# A minibinder for cadherin-related family member 3

The target is a cadherin domain of human cadherin-related family member 3.

Target sequence: DRPSYVFDVSERRPARTRVGQVRATDKDLPQSSLLYSISTGGASLQYPNVFWINPKTGELQLVTKVDCETTPIYILRIQATNNEDTSSVTVTVNILEENDEKPIC

Starting binder: NRRIRALIRTVTTFQITIRNAERLLANPGLSDDDRRFLQDQKRETEGDLAEAIAQLRQAIAEAAQ

Predicted starting complex, target first:
Amino acid sequence: DRPSYVFDVSERRPARTRVGQVRATDKDLPQSSLLYSISTGGASLQYPNVFWINPKTGELQLVTKVDCETTPIYILRIQATNNEDTSSVTVTVNILEENDEKPIC
Amino acid sequence: NRRIRALIRTVTTFQITIRNAERLLANPGLSDDDRRFLQDQKRETEGDLAEAIAQLRQAIAEAAQ
Repeated sequence: DRPSYVFDVSERRPARTRVGQVRATDKDLPQSSLLYSISTGGASLQYPNVFWINPKTGELQLVTKVDCETTPIYILRIQATNNEDTSSVTVTVNILEENDEKPIC
Repeated sequence: NRRIRALIRTVTTFQITIRNAERLLANPGLSDDDRRFLQDQKRETEGDLAEAIAQLRQAIAEAAQ
């Protein structure tokens, strides 16, 4: 199984916003030996310019200002590797409008 | 060699992480807190990379005996 994650982040975020925790799971691999990275393959180079992942913990952070009207959804591929194998997970980050009574962008 | 392959994966992951930090740091709109955070993370990862490269060099030397 390959889990996918969905996180919601307000566009009116403070300076550095924790998006969420990514944890790759493989029944054959120890969790403590995993290293994480954001894959540079894909449709847009903007993803490396917006998000940071801690390579040892899998904590994903948003480190650049975002705008729901400009990019309401980011889809990332995060790779997790250990001594023997690499796996990947898909993370969807929804950018929520500041006044979320009606989340229409 | 299994150990060499694992170390290559580790080196590659840290290189990608450093490159990502450099791209983020190139953004002139970063807050002071974000910039300091990224600089610290890059420095830590550079240390991890250097250690992984040293281990890789040793593994290659051992395999060449």

All structures and binding changes here are computed rather than measured, reflecting a model's assessment of each variant's interface.

## F37->Y + L38->I + Q41->G

The predicted verdict on F37->Y + L38->I + Q41->G is an impaired binder, so the starting design remains the reference, the best so far and the base for new mutations. In helix 2, Y37 and I38 preserve the old packing, and Y37 adds a hydrogen bond to target Q61. Glycine, however, nearly abandons target W52, against which Q41 rests. Lost packing and glycine's flexibility may outweigh the added bond.

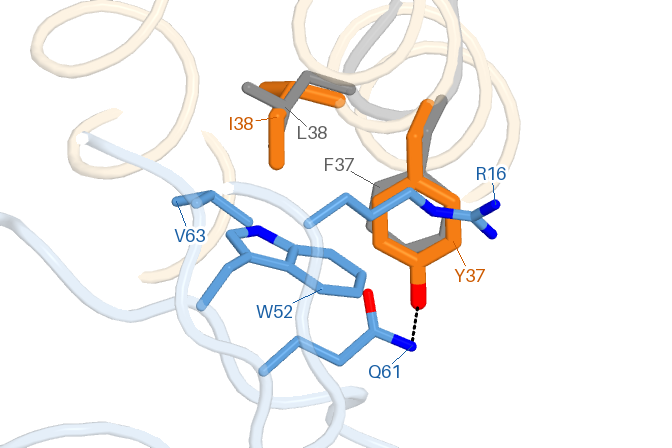
F37->Y and L38->I near target R16, W52, Q61 and V63, with old side chains gray, new ones orange and target residues blue. Throughout, dashed lines are the polar contacts of just the one model drawn; only those that persist from model to model count as bonds in the text.

## T13->I + T17->S + D48->Y

T13->I + T17->S + D48->Y is computed to be slightly favorable and becomes the reference. In helix 1, the more hydrophobic I13 reaches target T81 as well as L35, while S17 keeps target W52 but releases P55. In helix 2, Y48 replaces a salt bridge to target K56 with packing. Binder Q41 also gains hydrogen bonds to target W52 and N54. No single mutation can claim the gain.

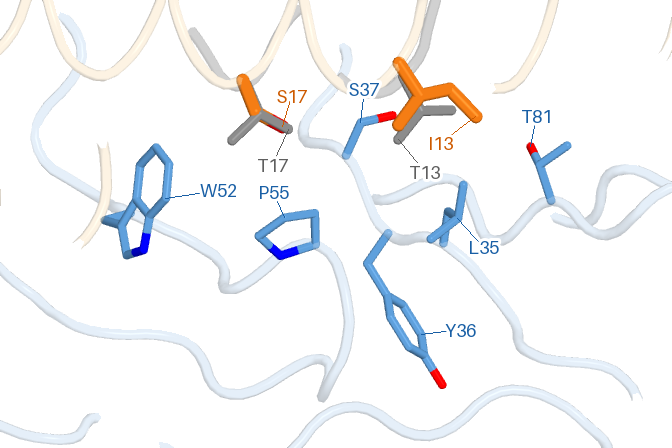
T13->I and T17->S beside target L35, W52, P55 and T81.

## S17->T

The reversion S17->T yields a looser predicted binder than the reference. Serine lies against target W52, whereas threonine lies against P55. Binder A21 also loses target W52, and binder F37 and L38 lose target V63, although binder D34 gains a salt bridge to target R16. The extra methyl group may disturb how the helices sit.

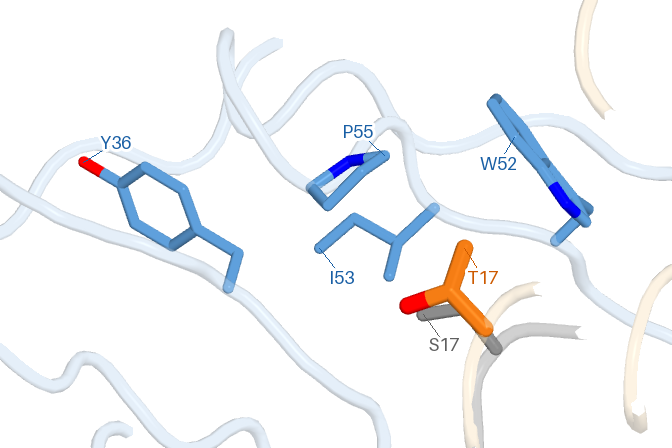
S17->T near target W52 and P55.

## T45->I

In silico, the affinity of T45->I is on par with the reference, which stands. Threonine in helix 2 only grazes target W52 and P55, while isoleucine packs against both. Binder F37 and L38 meanwhile lose target V63, so the mutation may redistribute hydrophobic contact without a net benefit.

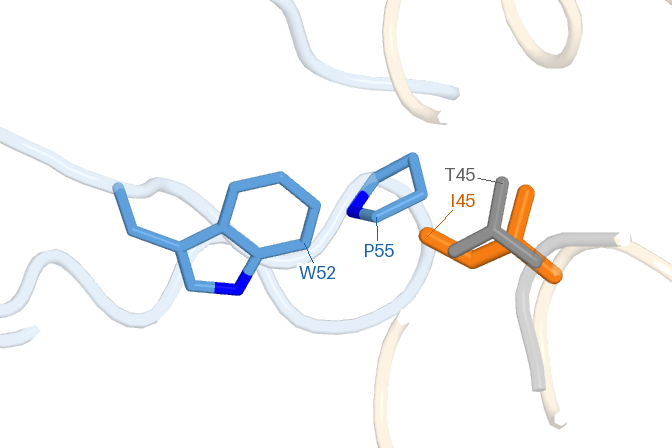
T45->I beside target W52 and P55.

## R9->K + D34->T

With R9->K + D34->T, predicted affinity rises, and both mutations carry forward. The hydrogen bond from position 9 in helix 1 moves from the backbone of target N83 to that of E84. In helix 2, D34 touches target R16 and V63 and bonds to the R16 backbone, whereas T34 retains only V63. A neutral residue may suit that hydrophobic neighbor better, but the contacts do not clearly explain the gain.

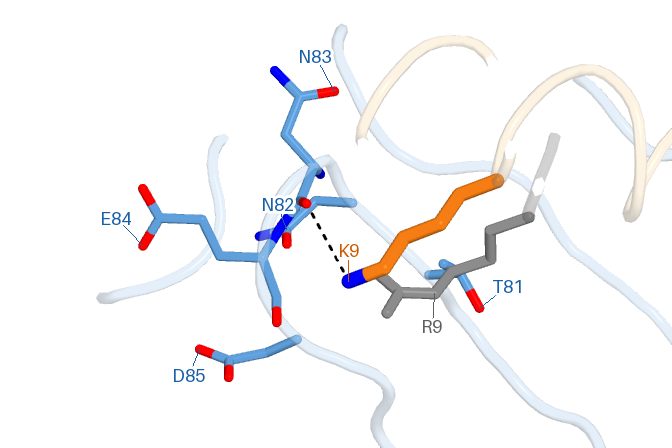
R9->K beside target N83 and E84.

## N20->M + E44->N

The model judges N20->M + E44->N an equivalent binder, and the reference is kept. Methionine in helix 1 turns a marginal contact with target W52 into packing, while position 44 in helix 2 gives up a faint contact with target N54. Extra hydrophobic bulk near the tryptophan brings no evident reward in this pairing.

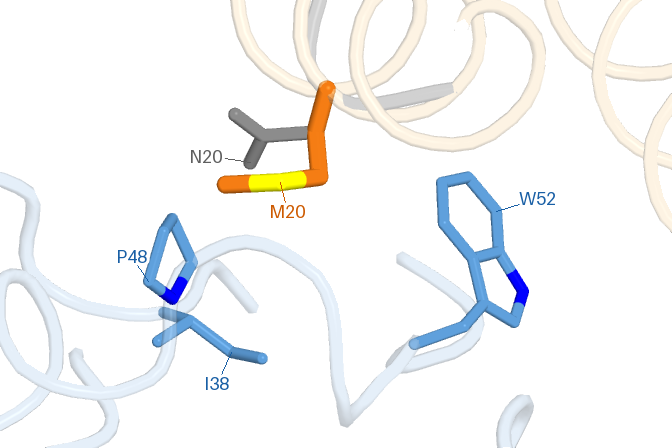
N20->M near target I38, P48 and W52.

## A6->N + R23->I + T45->L

A6->N + R23->I + T45->L is predicted to be strongly unfavorable. N6 meets target N83 as alanine does, and L45 gains packing against target W52. Late in helix 1, however, R23 rests on target P48, while the shorter I23 merely brushes N49. Binder T10 and F14 lose target L35 and P55 respectively, and binder Q41 loses its hydrogen bond to target W52, suggesting a widespread disturbance.

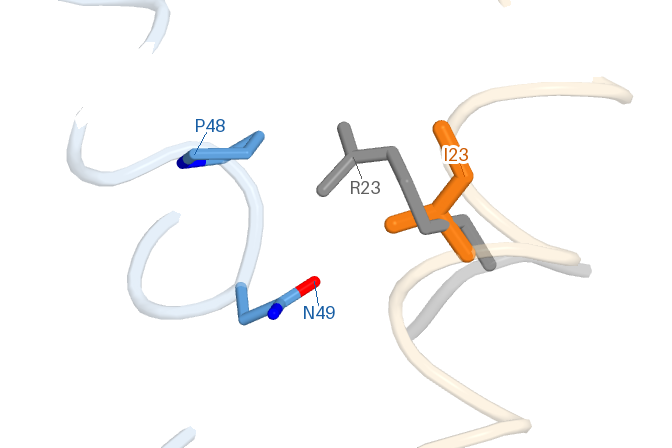
R23->I beside target P48 and N49.

## F14->M + N20->V + E44->L

F14->M + N20->V + E44->L gives a far looser modelled binder than the reference. The F14 ring in helix 1 spans target L35, P55 and K56; methionine holds only L35. V20 settles against target W52, L44 finds no lasting partner, and binder Q41 again loses its bond to W52. Losing the broad aromatic surface is a plausible cause, though it is not tested alone.

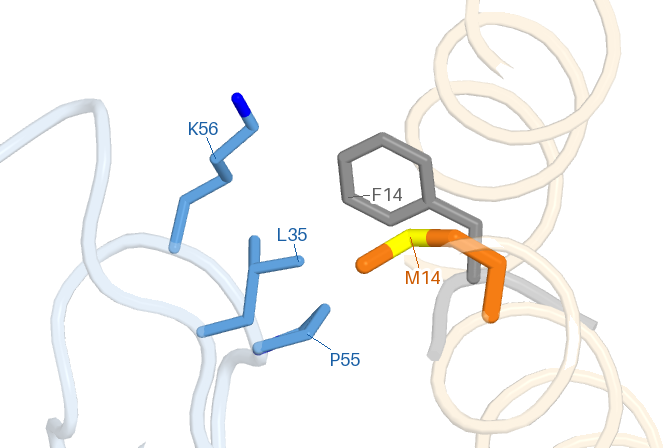
F14->M near target L35, P55 and K56.

## R23->E + L24->Y

The computed affinity of R23->E + L24->Y declines sharply from the reference. Y24 keeps leucine's contacts with target N49, W52 and V63, adding packing and backbone hydrogen bonds at P48 and F51. Yet E23 lets go of target P48, and binder K9 and Q41 lose their bonds to target E84 and W52 respectively. Charge reversal, the bulky ring or both may cost more than the new contacts return.

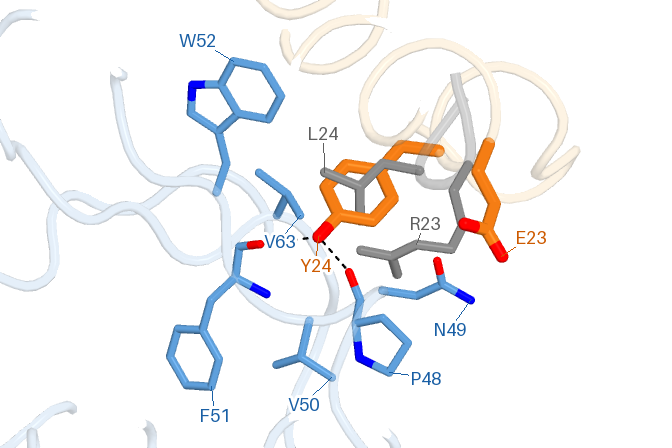
R23->E and L24->Y near target P48, N49, F51, W52 and V63.

## S17->M + R23->Y + L24->V

For S17->M + R23->Y + L24->V, expected affinity falls far below the reference. The original helix 1 residues engage the target at P55 (binder S17), P48 (binder R23), and N49, W52 and V63 (binder L24). The variant cannot be placed reliably on the target, so its contacts offer no explanation.

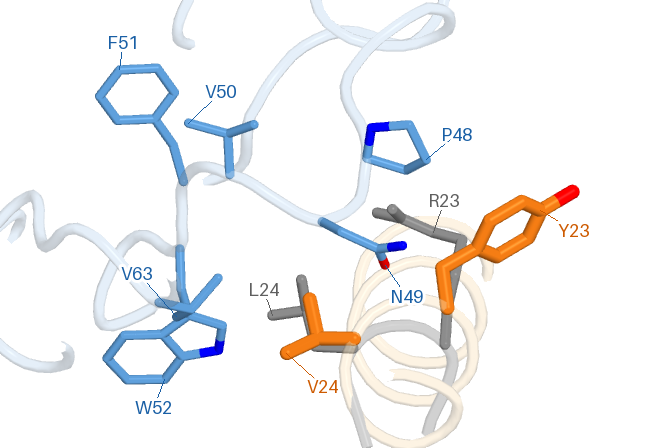
R23->Y and L24->V with target P48, N49, W52 and V63.

## R23->L

The verdict on R23->L alone is impaired predicted binding. Arginine packs against target P48, but leucine only skims P48 and N49. Farther away, binder F14 loses target P55 and binder Q41 loses its bond to target W52. This isolates a cost of replacing R23, whose length or charge may help position helix 1.

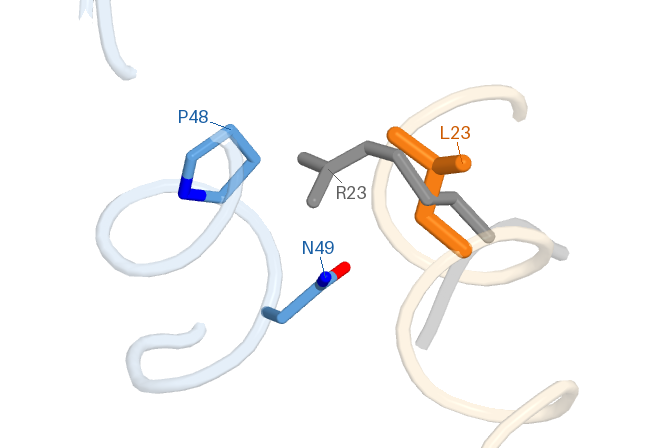
R23->L beside target P48 and N49.

## I13->A + S17->A + A21->I

I13->A + S17->A + A21->I is unfavorable in the prediction. Along helix 1, A13 scarcely reaches target L35, A17 loses serine's contact with target P55, and I21 meets target W52 as alanine already does. The salt bridge from binder D33 to target R16 disappears, as does the bond from binder Q41 to target W52. Thinner packing or crowding at the tryptophan could be responsible.

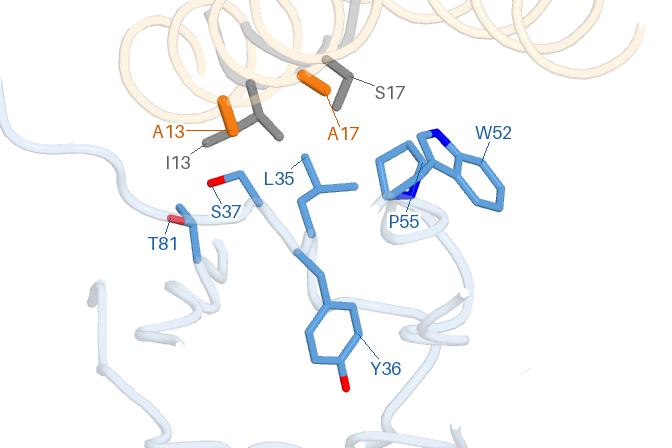
I13->A and S17->A near target L35, S37, W52 and P55.

## K9->T + F37->E

K9->T + F37->E produces a much looser predicted binder than the reference. K9 bonds to the backbone of target E84, and F37 lies against target R16, W52 and Q61; the variant has no trustworthy bound arrangement to compare. A carboxylate beside the tryptophan would probably be costly to desolvate, but shortening position 9 may also contribute.

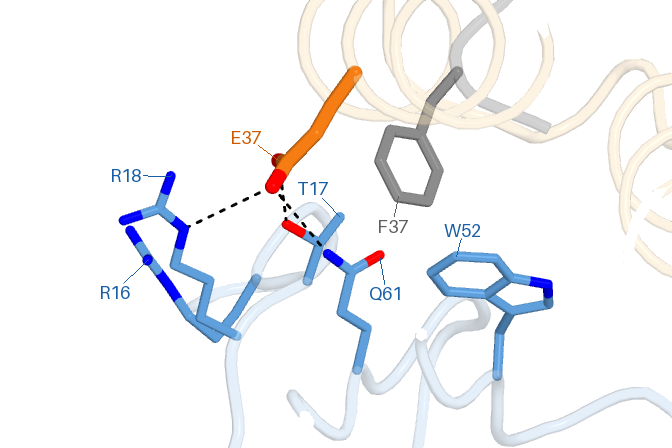
F37->E with target R16, W52 and Q61.

## Y48->D

In silico, the reversion Y48->D matches the reference in affinity, and Y48 stays. Both side chains pack against target K56. Aspartate adds a salt bridge to it, as does binder E44, while binder K9, A21 and R23 lose contacts elsewhere. The lysine appears to accept either an aromatic or an acidic partner.

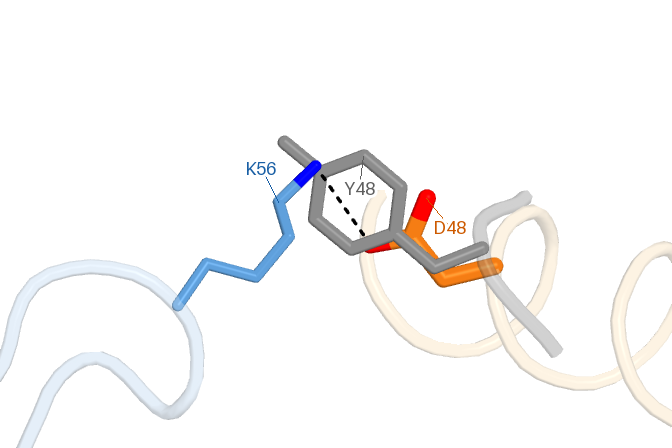
Y48->D beside target K56.

## I13->Q

For I13->Q, predicted affinity stays level, and I13 is retained. Glutamine preserves packing against target L35, touches T81 and hydrogen bonds to S37. Its methylene groups may stand in for isoleucine, while the new bond may only repay the cost of removing water from the amide.

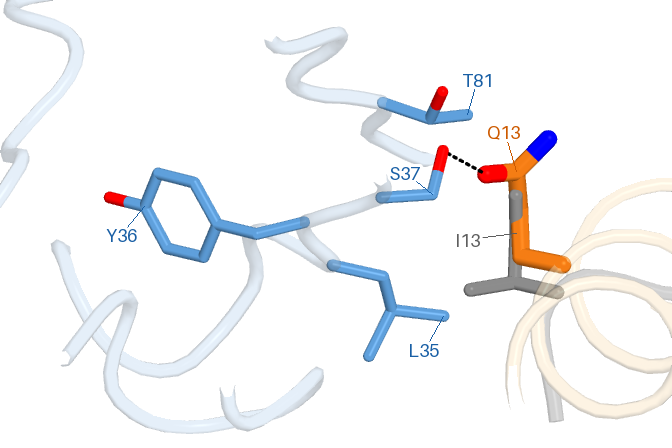
I13->Q near target L35, S37 and T81.

## T34->A

The model judges T34->A an improved binder, and it becomes the reference. Threonine packs against target V63, whereas alanine makes only glancing contact with V63 and R16. Binder F37 and L38 now reach that valine instead. A smaller side chain seems to let these larger hydrophobic neighbors settle onto the target.

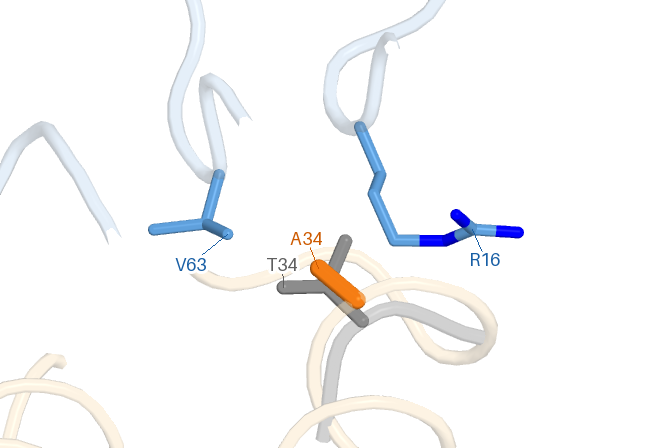
T34->A beside target R16 and V63.

## T10->S + I13->T

T10->S + I13->T has essentially no predicted effect and is not adopted. S10 largely withdraws from target L35, and T13 keeps L35 but loses target T81. Binder K9 takes up packing against T81, perhaps compensating. This stretch of helix 1 appears to tolerate modest trimming.

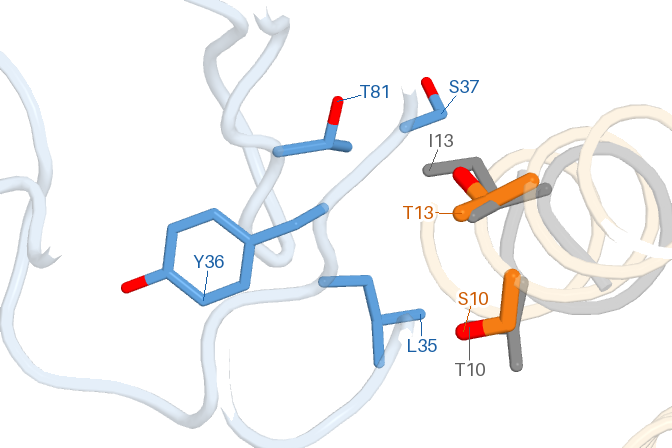
T10->S and I13->T near target L35 and T81.

## R5->A + N27->Q + P28->S

R5->A + N27->Q + P28->S is expected to bind about as tightly as the reference, which is unchanged. Positions 5 and 28 make no persistent target contact before or after. In the binder's loop, N27 only brushes target T64, while the longer Q27 packs against target N49 and bonds to its backbone. Losses elsewhere, including the salt bridge from binder R2 to target E84, may offset this.

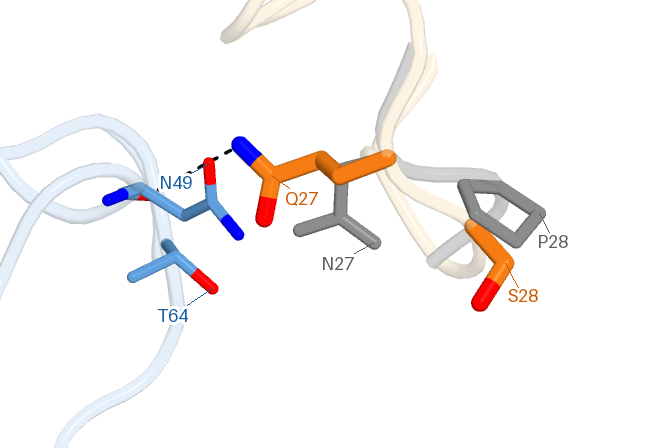
N27->Q and P28->S near target N49 and T64.

## R2->S + N20->E + A50->D

The computed affinity of R2->S + N20->E + A50->D is on par with the reference, which is kept. S2 forfeits arginine's salt bridge to target E84, but binder R5 forms one instead. E20 packs against target W52, which asparagine only grazes, and position 50 stays off the interface. The nearby arginines of helix 1 may be able to cover for each other.

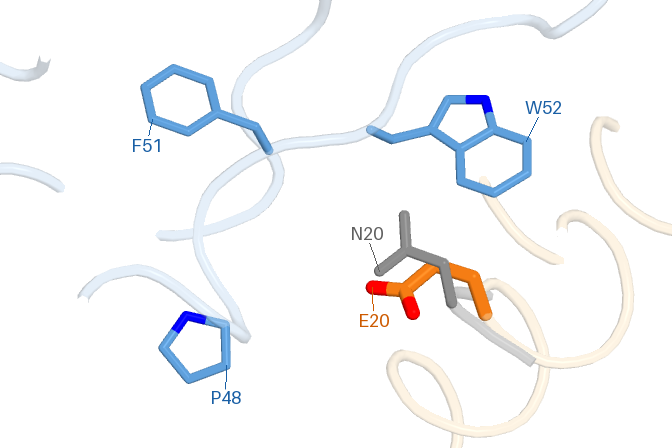
N20->E near target P48, F51 and W52.

## R9->K + T13->I + T17->S + D34->A + D48->Y

The best design overall carries these five mutations. Its predicted binding is far better than that of the starting binder, and its interface is modelled with moderate confidence.

Final binder: NRRIRALIKTVTIFQISIRNAERLLANPGLSDDARRFLQDQKRETEGYLAEAIAQLRQAIAEAAQ

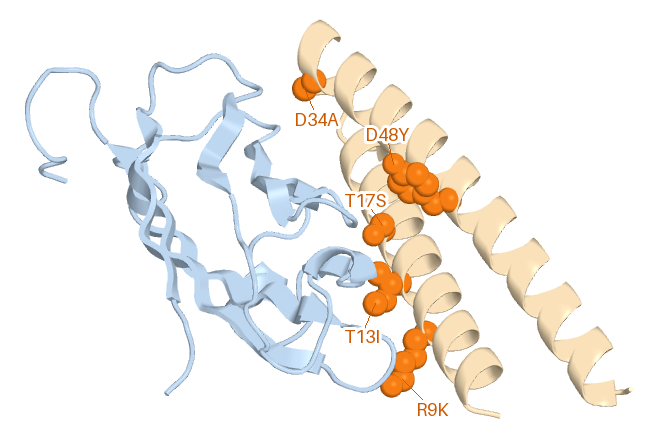
The final complex, with the target pale blue, the binder pale orange and side chains that differ from the start as orange spheres.

## What the target asks of a binder

The predictions favor hydrophobic cover for target W52 and V63, supplied by binder A21, L24, F37 and L38. Small residues suit the neighboring binder positions: serine outperforms threonine at 17, and alanine outperforms it at 34. Binder Q41 adds hydrogen bonds to target W52 and N54, and every variant seen to lose the W52 bond fares worse.

Target L35 and P55 form a second patch, spanned by the ring of binder F14. Beside it, binder position 13 accepts isoleucine, glutamine or threonine. Arginine is preferred at binder position 23, although its contact with target P48 can vanish without penalty and so cannot be the whole reason. At the edges, binder D33 and R2 complement the charges of target R16 and E84, binder K9 bonds to the target backbone, and tyrosine or aspartate at binder position 48 serves target K56.

The predictions discourage replacing binder R23 or enlarging S17. Less certainly, because the mutations come in combinations, they also discourage removing the F14 ring, changing L24, charging position 37 or putting glycine at 41. They favor keeping the central packing intact over adding contacts around it.